Interviewer: The target is the ribonuclease VapC from Treponema sp.: MKYFLDTNIISYLLQKNVSVQLRLKELIDREDTELYISVVTYYELKRGLIASNSTTKLKALQIILHSYFEVVLMDFDMYERSAQIYVDLKKDGNIIEDDDIFIGATALENDAVLVTNNERHLGRINGLKIEVWN

The starting binder is a nanobody, numbered sequentially along its chain: QVQLQESGGGLVQAGGSLRLSCAASGSTSSGSSTGWYRQAPGKEREFVAAIRKSGRTKYADSVKGRFTISRDNAKNTVYLQMNSLKPEDTAVYYCAVVDSVRFLAYYWGQGTQVTVSS

Predicted structure:
Amino acid sequence: MKYFLDTNIISYLLQKNVSVQLRLKELIDREDTELYISVVTYYELKRGLIASNSTTKLKALQIILHSYFEVVLMDFDMYERSAQIYVDLKKDGNIIEDDDIFIGATALENDAVLVTNNERHLGRINGLKIEVWN
Amino acid sequence: QVQLQESGGGLVQAGGSLRLSCAASGSTSSGSSTGWYRQAPGKEREFVAAIRKSGRTKYADSVKGRFTISRDNAKNTVYLQMNSLKPEDTAVYYCAVVDSVRFLAYYWGQGTQVTVSS
Repeated sequence: MKYFLDTNIISYLLQKNVSVQLRLKELIDREDTELYISVVTYYELKRGLIASNSTTKLKALQIILHSYFEVVLMDFDMYERSAQIYVDLKKDGNIIEDDDIFIGATALENDAVLVTNNERHLGRINGLKIEVWN
Repeated sequence: QVQLQESGGGLVQAGGSLRLSCAASGSTSSGSSTGWYRQAPGKEREFVAAIRKSGRTKYADSVKGRFTISRDNAKNTVYLQMNSLKPEDTAVYYCAVVDSVRFLAYYWGQGTQVTVSS
């Protein structure tokens, strides 16, 4: 099973959130689990940590990503899907941020579950599988 | 606490092979990951390969097809088989362990030098 963790989930992990740590451990203990982040999530994490001069968390991020995750780049198919998602959401009056559309499209193109606490917005993306960690 | 000891480094000619070992003392969770990193002079430490206790592996693009990471759970030891070595593989090689209980608790070995001569 393929999982993408969004920016807020990884941020909670870097803050030593016990609930997120336990949920991630449960996924890792399942041998069929593949863990990913979108390159957009990587960008959002890096820009925030660099801006706050969080050198320790930057090092921790790199070690965690290399140990457990693959970073997925955007390709043309993901951008094509993102454009259609934007149009569909705009038609319904439900526009969300571009970065969220890109993350959702990346998860869709990989037939993956997106782990997020923003179910209200990301749940608007048709066909996207969502898991909420609290 | 986990203590890590690397071994198997040395001087080798280009095209040759070396096998690095990382022996761990202490216990880690079932989801722990052991990785190899390397640091060449004047460069930042970079990822080489990682293996979980489950056997799942990951490699840096620069070493795929040439390096193989493996583990012996009975000996609590992780190996890096390095084949087709190039001068640009010259570095101090470090092993690191991430424990899946806390994810931010990680441990480093002291490093072993690998030198590949042309």

How does it sit?

Designer: The structures and binding outcomes here all come from evaluating computer models, not from measurement. The nanobody covers a mostly helical surface. Its CDR1 hydrogen-bonds to target Asp29, Ser67 and Tyr68, CDR2 bonds to exposed target backbone, and CDR3 lays hydrophobic side chains against the helices. This design is the current lead.

Interviewer: The first mutant has Arg102Tyr and Phe103Val in CDR3. Arg102 grazes target Gln21, while Phe103 nestles among target Leu13, Gln21, Leu24, Lys25, Ile28 and Tyr68. Does it bind better or worse?

Designer: Worse; predicted binding drops. Tyr102 still only grazes, and Val103 keeps just target Gln21 and Lys25. Valine is probably too short to fill that hydrophobic hollow.

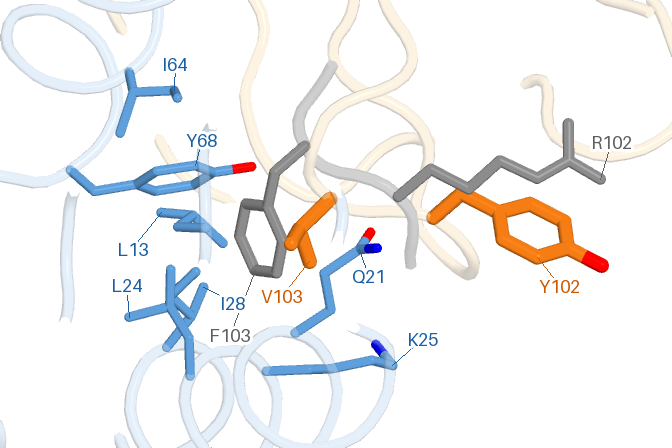
Phe103Val and Arg102Tyr near target Gln21, Lys25 and Tyr68, with old side chains gray, new ones orange and target residues blue. In every panel, a dashed line is a polar contact in that particular model; a bond that most other predictions lack is treated as absent in the text.

Interviewer: Gly31 and Ser33 in CDR1 bond to target Tyr68 through their backbones, and Ser33 also bonds to target Ser67. If we introduce Gly31Val, Ser33Thr and Phe103Leu, should we expect improvement?

Designer: No, expect a decline. Thr33 keeps the bond to target Ser67, but Val31 loses contact and Leu103 reaches only target Gln21 and Tyr68. Leucine may cover too little surface, though the swaps can't be separated.

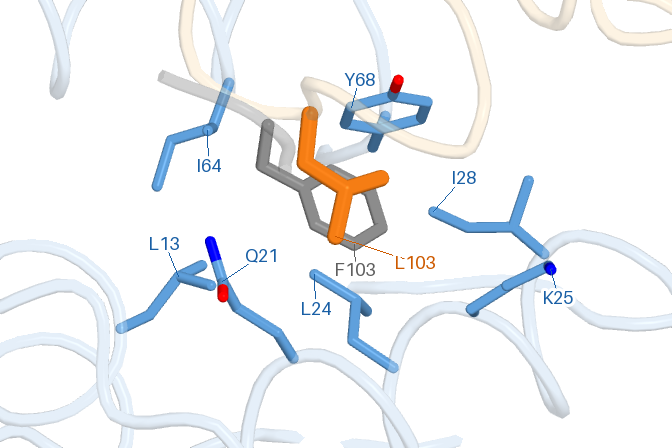
Phe103Leu among target Leu13, Leu24, Ile28 and Tyr68.

Interviewer: Lys58 in CDR2 bonds to the backbone of target Leu65 and Phe69, and Tyr106 in CDR3 rests on target Ala60 and Ile63. Would Gly31Thr, Lys58Asn and Tyr106Val beat the current lead?

Designer: Probably not; it is predicted to fall short. Thr31 adds packing on target Ile28 and Asp29, but Asn58 bonds only to target His66's backbone, and Val106 loses target Ala60. The shorter side chains plausibly cost more than threonine adds.

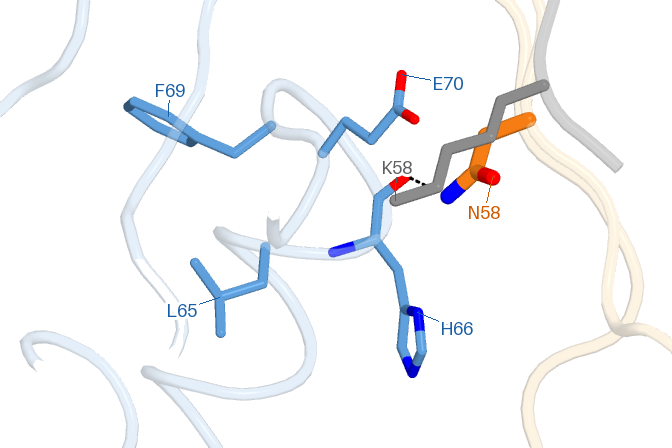
Lys58Asn beside target Leu65, His66, Phe69 and Glu70.

Interviewer: Arg56 in CDR2 bonds to the backbone of target Glu31 and Thr33. Leu104 in CDR3 touches target Leu14, Lys16 and Ile64. Arg56Tyr with Leu104Gly would impair recognition: true?

Designer: True, according to the prediction. Tyr56 bonds to target Glu70 instead, and Gly104 merely brushes target Lys16. Removing leucine likely leaves hydrophobic surface uncovered.

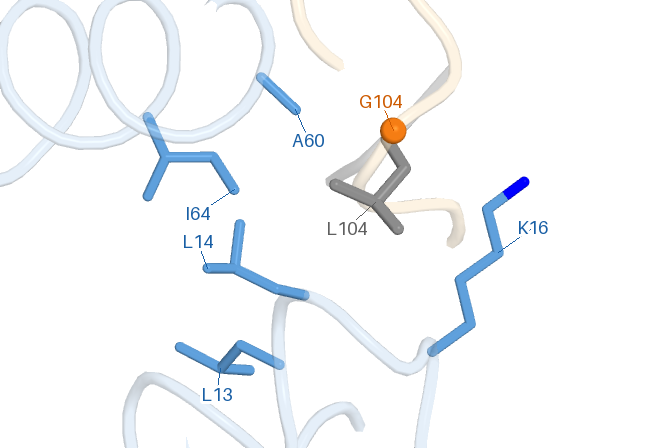
Leu104Gly near target Leu14, Lys16 and Ile64.

Interviewer: Next are Gly31Phe and Ser32Trp in CDR1, where Ser32 only skims target Tyr68. Better or worse?

Designer: Far worse in the model. Trp32 gains target Ile28, Thr33, Leu35 and Tyr68, but the nanobody shifts, Phe31 has no lasting contact, and binder Ser30 loses target Asp29. The bulky pair seems to fit only by displacing the binder.

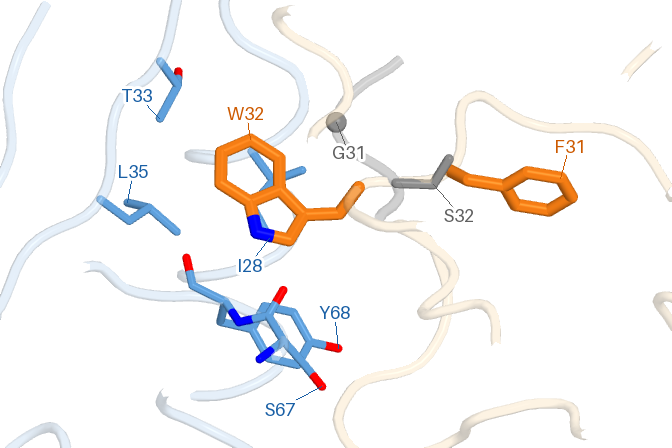
Ser32Trp and Gly31Phe near target Ile28, Leu35 and Tyr68, with the old binder overlaid on the new pose.

Interviewer: Ser33 sits against target Ser67 and Tyr68, Lys58 holds target backbone, and Arg102 is marginal. Should Ser33Leu, Lys58Asn and Arg102Gln help?

Designer: No, expect a steep decline. The model finds no reliable placement, so there are no contacts to read. Asn58 allowed a placement earlier, making crowding by Leu33 a reasonable suspicion.

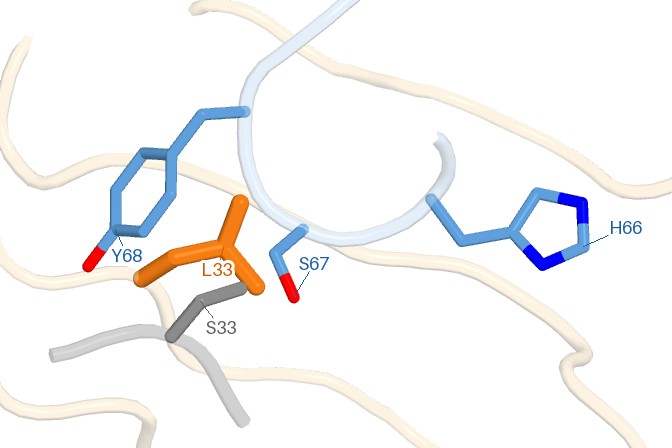
Ser33Leu beside target His66, Ser67 and Tyr68.

Interviewer: Ser54 in CDR2 hardly meets target Glu31, and Tyr106 covers target Ala60 and Ile63. Would Ser54Asn with Tyr106Ile come out ahead?

Designer: Probably not; they are predicted to be even. Asn54 stays peripheral. Ile106 keeps only target Ile63, which the binder's framework Tyr37 now touches too, perhaps compensating.

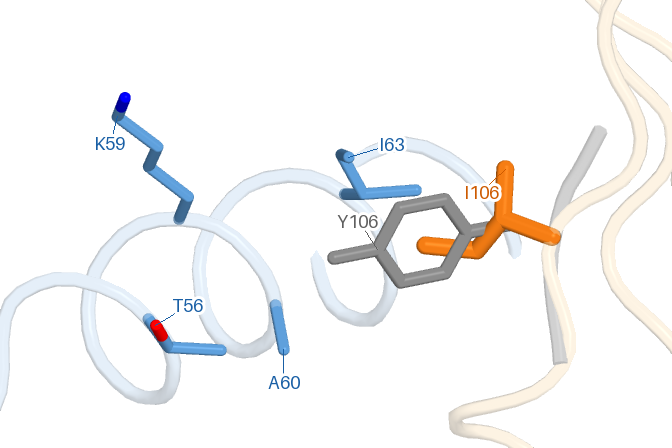
Tyr106Ile near target Ala60 and Ile63.

Interviewer: Arg52 in CDR2 leans on target Tyr68 and bonds to its backbone. Arg52Met, alongside Ser33His and Tyr106Ile at the sites just discussed, would impair recognition: true?

Designer: True, and the predicted loss is large, with no dependable pose. Ile106 was tolerated before, so suspicion falls on histidine's bulk or methionine's inability to replace arginine's hydrogen bond.

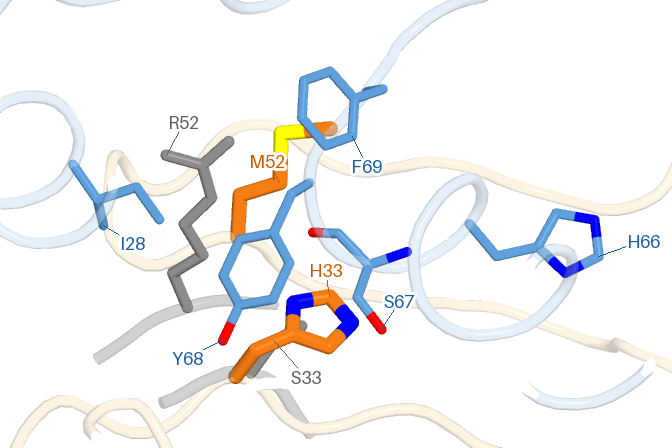
Ser33His and Arg52Met around target Ser67, Tyr68 and Phe69.

Interviewer: Ser100 in CDR3 brushes target Lys25 and Tyr68, while Leu104 covers target Leu14, Lys16 and Ile64. Is Ser100Ile with Leu104Gln worth ordering?

Designer: Predicted binding is worse. Ile100 gains target Leu13, Gln21 and Tyr68, but binder Phe103 loses target Leu13, Leu24 and Ile28, and Gln104 holds nothing steadily. Isoleucine may compete with phenylalanine, while polar glutamine seems ill suited to leucine's patch.

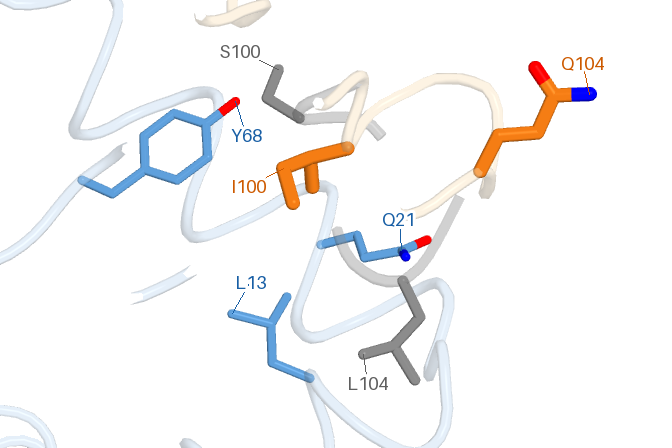
Leu104Gln and Ser100Ile near target Leu13, Gln21 and Tyr68, with the old binder overlaid on the new pose.

Interviewer: Ser30 in CDR1 hydrogen-bonds to target Asp29, and Ser100 makes only glancing contact. Should we expect gains from Ser30Phe and Ser100Tyr?

Designer: No, expect a large decline. Tyr100 reaches target Leu24, Ile28 and Tyr68, but the pose moves. Phe30 has no hydroxyl to offer the aspartate, and binder Gly31 loses its bond to target Tyr68. The new packing apparently comes at the expense of those anchors.

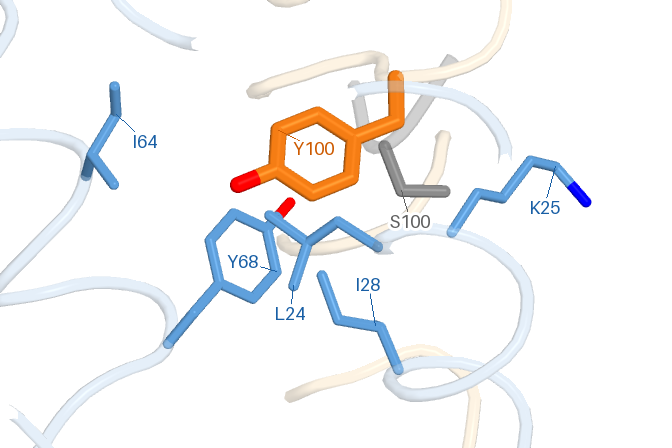
Ser100Tyr near target Leu24, Ile28 and Tyr68.

Interviewer: Val98 in CDR3 lies against target Ser67 and Tyr68, bonding to the latter through its backbone. Would Val98Met win, with Ser100Tyr and Arg102Tyr at those two lightly engaged positions?

Designer: Probably not; the model puts it behind. Met98 adds target Ile63 and Ile64, Tyr100 bonds to target Asp29, and Tyr102 hangs free. Meanwhile, binder Arg56 loses its bonds and Val101 leaves target Lys25, so enlarging CDR3 may disturb the fit elsewhere.

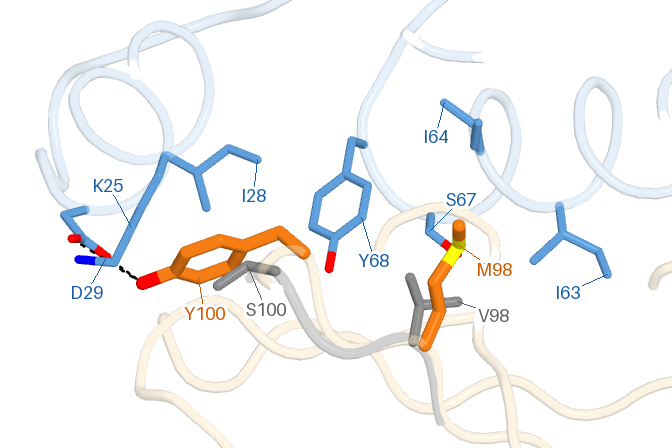
Val98Met and Ser100Tyr near target Asp29, Ile64 and Tyr68.

Interviewer: Ser33 and Val98 both hold target Ser67 and Tyr68, and Val101 in CDR3 touches target Lys25. Ser33Asn, Val98Asp and Val101Gln would impair recognition: true?

Designer: True, severely so in the prediction. Asp98 forms a salt bridge with target Lys25, but in a shifted pose where Asn33 loses its hydrogen bonds and Gln101 only skims target Leu22. A charge at 98 may pull the loop from its seat.

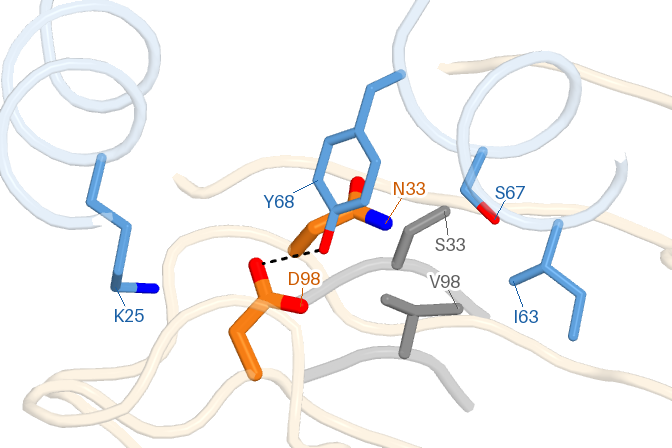
Ser33Asn and Val98Asp near target Lys25, Ser67 and Tyr68.

Interviewer: With Val101 against target Lys25, and Tyr106 on target Ala60 and Ile63, does Val101Asp plus Tyr106Phe bind better or worse?

Designer: Better; predicted binding improves, and this becomes the current lead. Asp101 keeps the packing and adds a salt bridge to target Lys25. Phe106 retains both partners without the hydroxyl. Charge pairing and a more hydrophobic ring could each help, outweighing some contacts lost by binder Ser30 and Phe103.

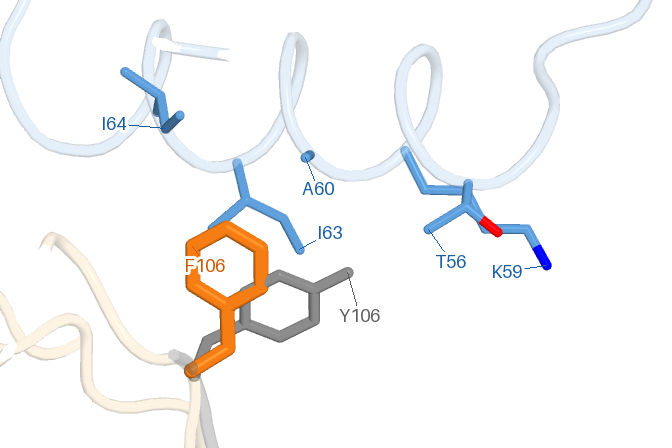
Tyr106Phe near target Ala60, Ile63 and Ile64.

Interviewer: Now Ser100 touches target Ile28, and Leu104 touches target Leu13, Ile64 and Tyr68. Should Ser100Pro and Leu104Ala improve things?

Designer: No, expect a decline. Pro100 meets target Lys25 and Ile28, but Ala104 touches only target Lys16. Every mutant replacing Leu104 has fallen behind, suggesting that a sizeable hydrophobic side chain belongs there.

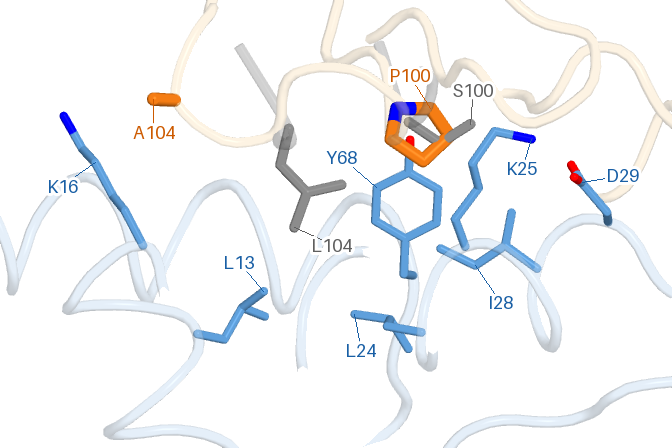
Ser100Pro and Leu104Ala near target Lys16, Lys25 and Ile28.

Interviewer: Ser33 rests on target Ser67 and Tyr68, Ser100 on target Ile28, and Asp101 pairs with target Lys25. Would Ser33Thr, Ser100Thr and Asp101Pro beat the current lead?

Designer: Most likely, yes, and on that prediction it takes over, keeping Phe106. Binder Thr33 bonds to target Ser67's backbone, Thr100 meets target Lys25, and Pro101 spans target Gln21, Leu22 and Lys25. Binder Ser30 and Phe103 recover contacts. Proline may steady the loop enough to offset the lost salt bridge, though no swap is isolated.

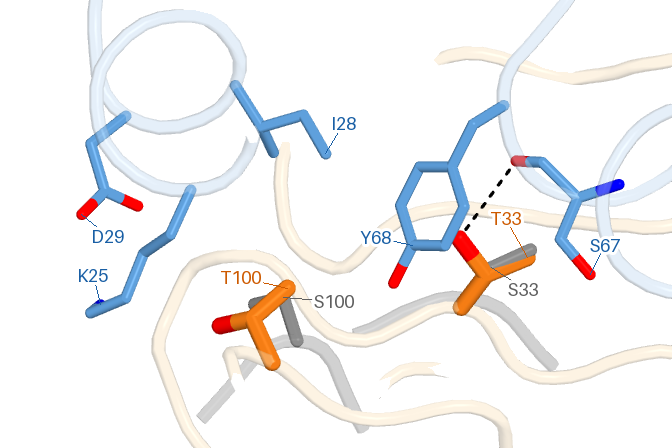
Ser100Thr and Ser33Thr near target Lys25, Ser67 and Tyr68.

Interviewer: Binder Thr33 holds target Ser67 and Tyr68, and Asp99 in CDR3 scarcely reaches that tyrosine. Thr33Leu with Asp99Thr would impair recognition: true?

Designer: True; the predicted drop is large, and no trustworthy pose emerges. Leu33 has now accompanied this result twice, with different partners, suggesting that the site needs a small hydroxyl-bearing residue.

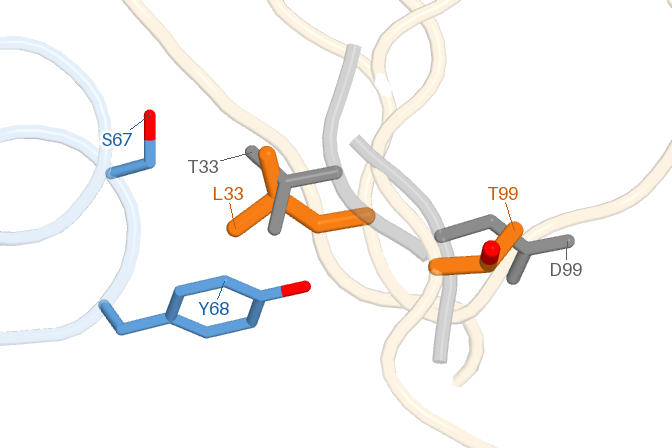
Thr33Leu and Asp99Thr beside target Ser67 and Tyr68.

Interviewer: Ser29 in CDR1 has no lasting contact, while Pro101 spans target Gln21, Leu22 and Lys25. Is Ser29Arg with Pro101Val better or worse?

Designer: Far worse, as modelled. Arg29 finds no partner, Val101 only brushes the helix, and the pose shifts, separating binder Ser30 from target Asp29. Losing proline may loosen the loop, but the starting design accommodated valine, so the contacts don't fully explain this drop.

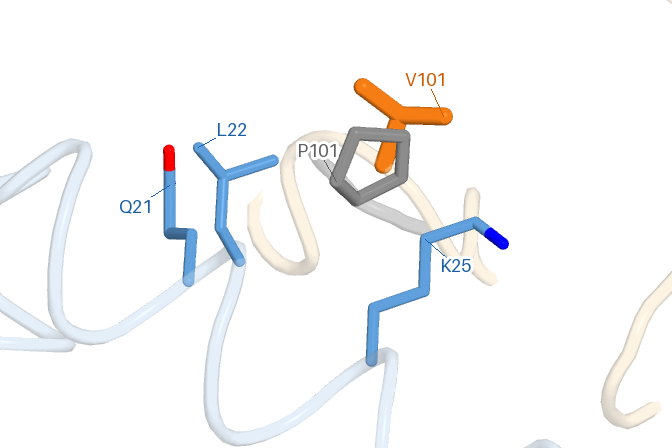
Pro101Val beside target Gln21, Leu22 and Lys25.

Interviewer: Val98 lies on target Ser67 and Tyr68, and Phe106 covers target Ala60, Ile63 and Ile64. Should we expect improvement from Val98Ala and Phe106Val?

Designer: No, expect a sharp decline. Ala98 keeps target Tyr68 but loses Ser67, and Val106 retains only target Ile63. Shrinking both probably leaves this helix poorly covered.

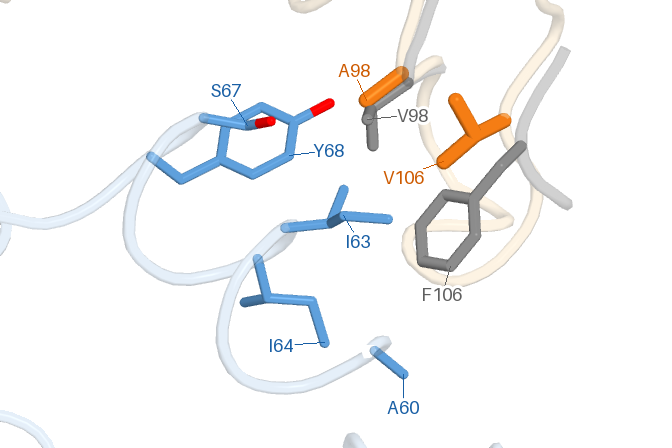
Val98Ala and Phe106Val near target Ile63, Ser67 and Tyr68.

Interviewer: Which design is best overall?

Designer: The one carrying Ser33Thr, Ser100Thr, Val101Pro and Tyr106Phe, which has a confidently modelled interface and is predicted to bind far better than the start: QVQLQESGGGLVQAGGSLRLSCAASGSTSSGSTTGWYRQAPGKEREFVAAIRKSGRTKYADSVKGRFTISRDNAKNTVYLQMNSLKPEDTAVYYCAVVDTPRFLAFYWGQGTQVTVSS

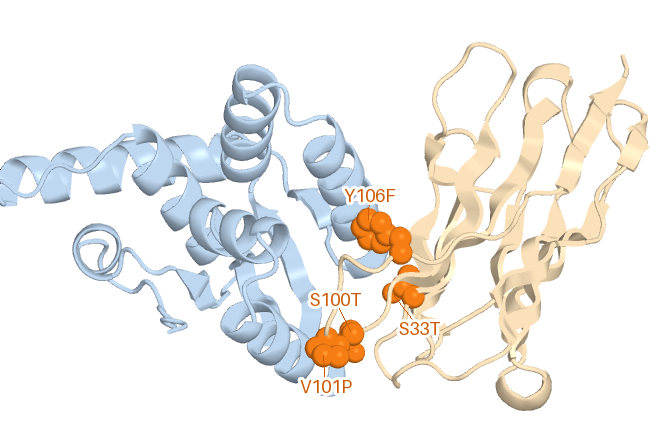
The whole final complex, target pale blue and binder pale orange, with side chains that differ from the start as orange spheres.

Interviewer: So what does this target want from a binder?

Designer: Since swaps came in groups, individual preferences are inferences. The predictions favor a compact CDR1 around target Asp29, Ser67 and Tyr68, with binder Ser30, Gly31 and serine or threonine at 33. They favor long hydrogen-bond donors in CDR2, where Arg52, Arg56 and Lys58 reach target backbone.

In CDR3, they favor Val98 against target Tyr68, Phe103 in the hydrophobic hollow, Leu104 by target Leu14 and Ile64, and Phe106 over target Ala60 and Ile63, where tyrosine or isoleucine also seems tolerable. Facing target Lys25, they favor a small residue at 100 and proline at 101, with aspartate an alternative there.

They argue against bulk in CDR1 or at 100, charge at 98, and trimming the hydrophobic anchors. New contacts don't appear to pay when they push the nanobody out of position.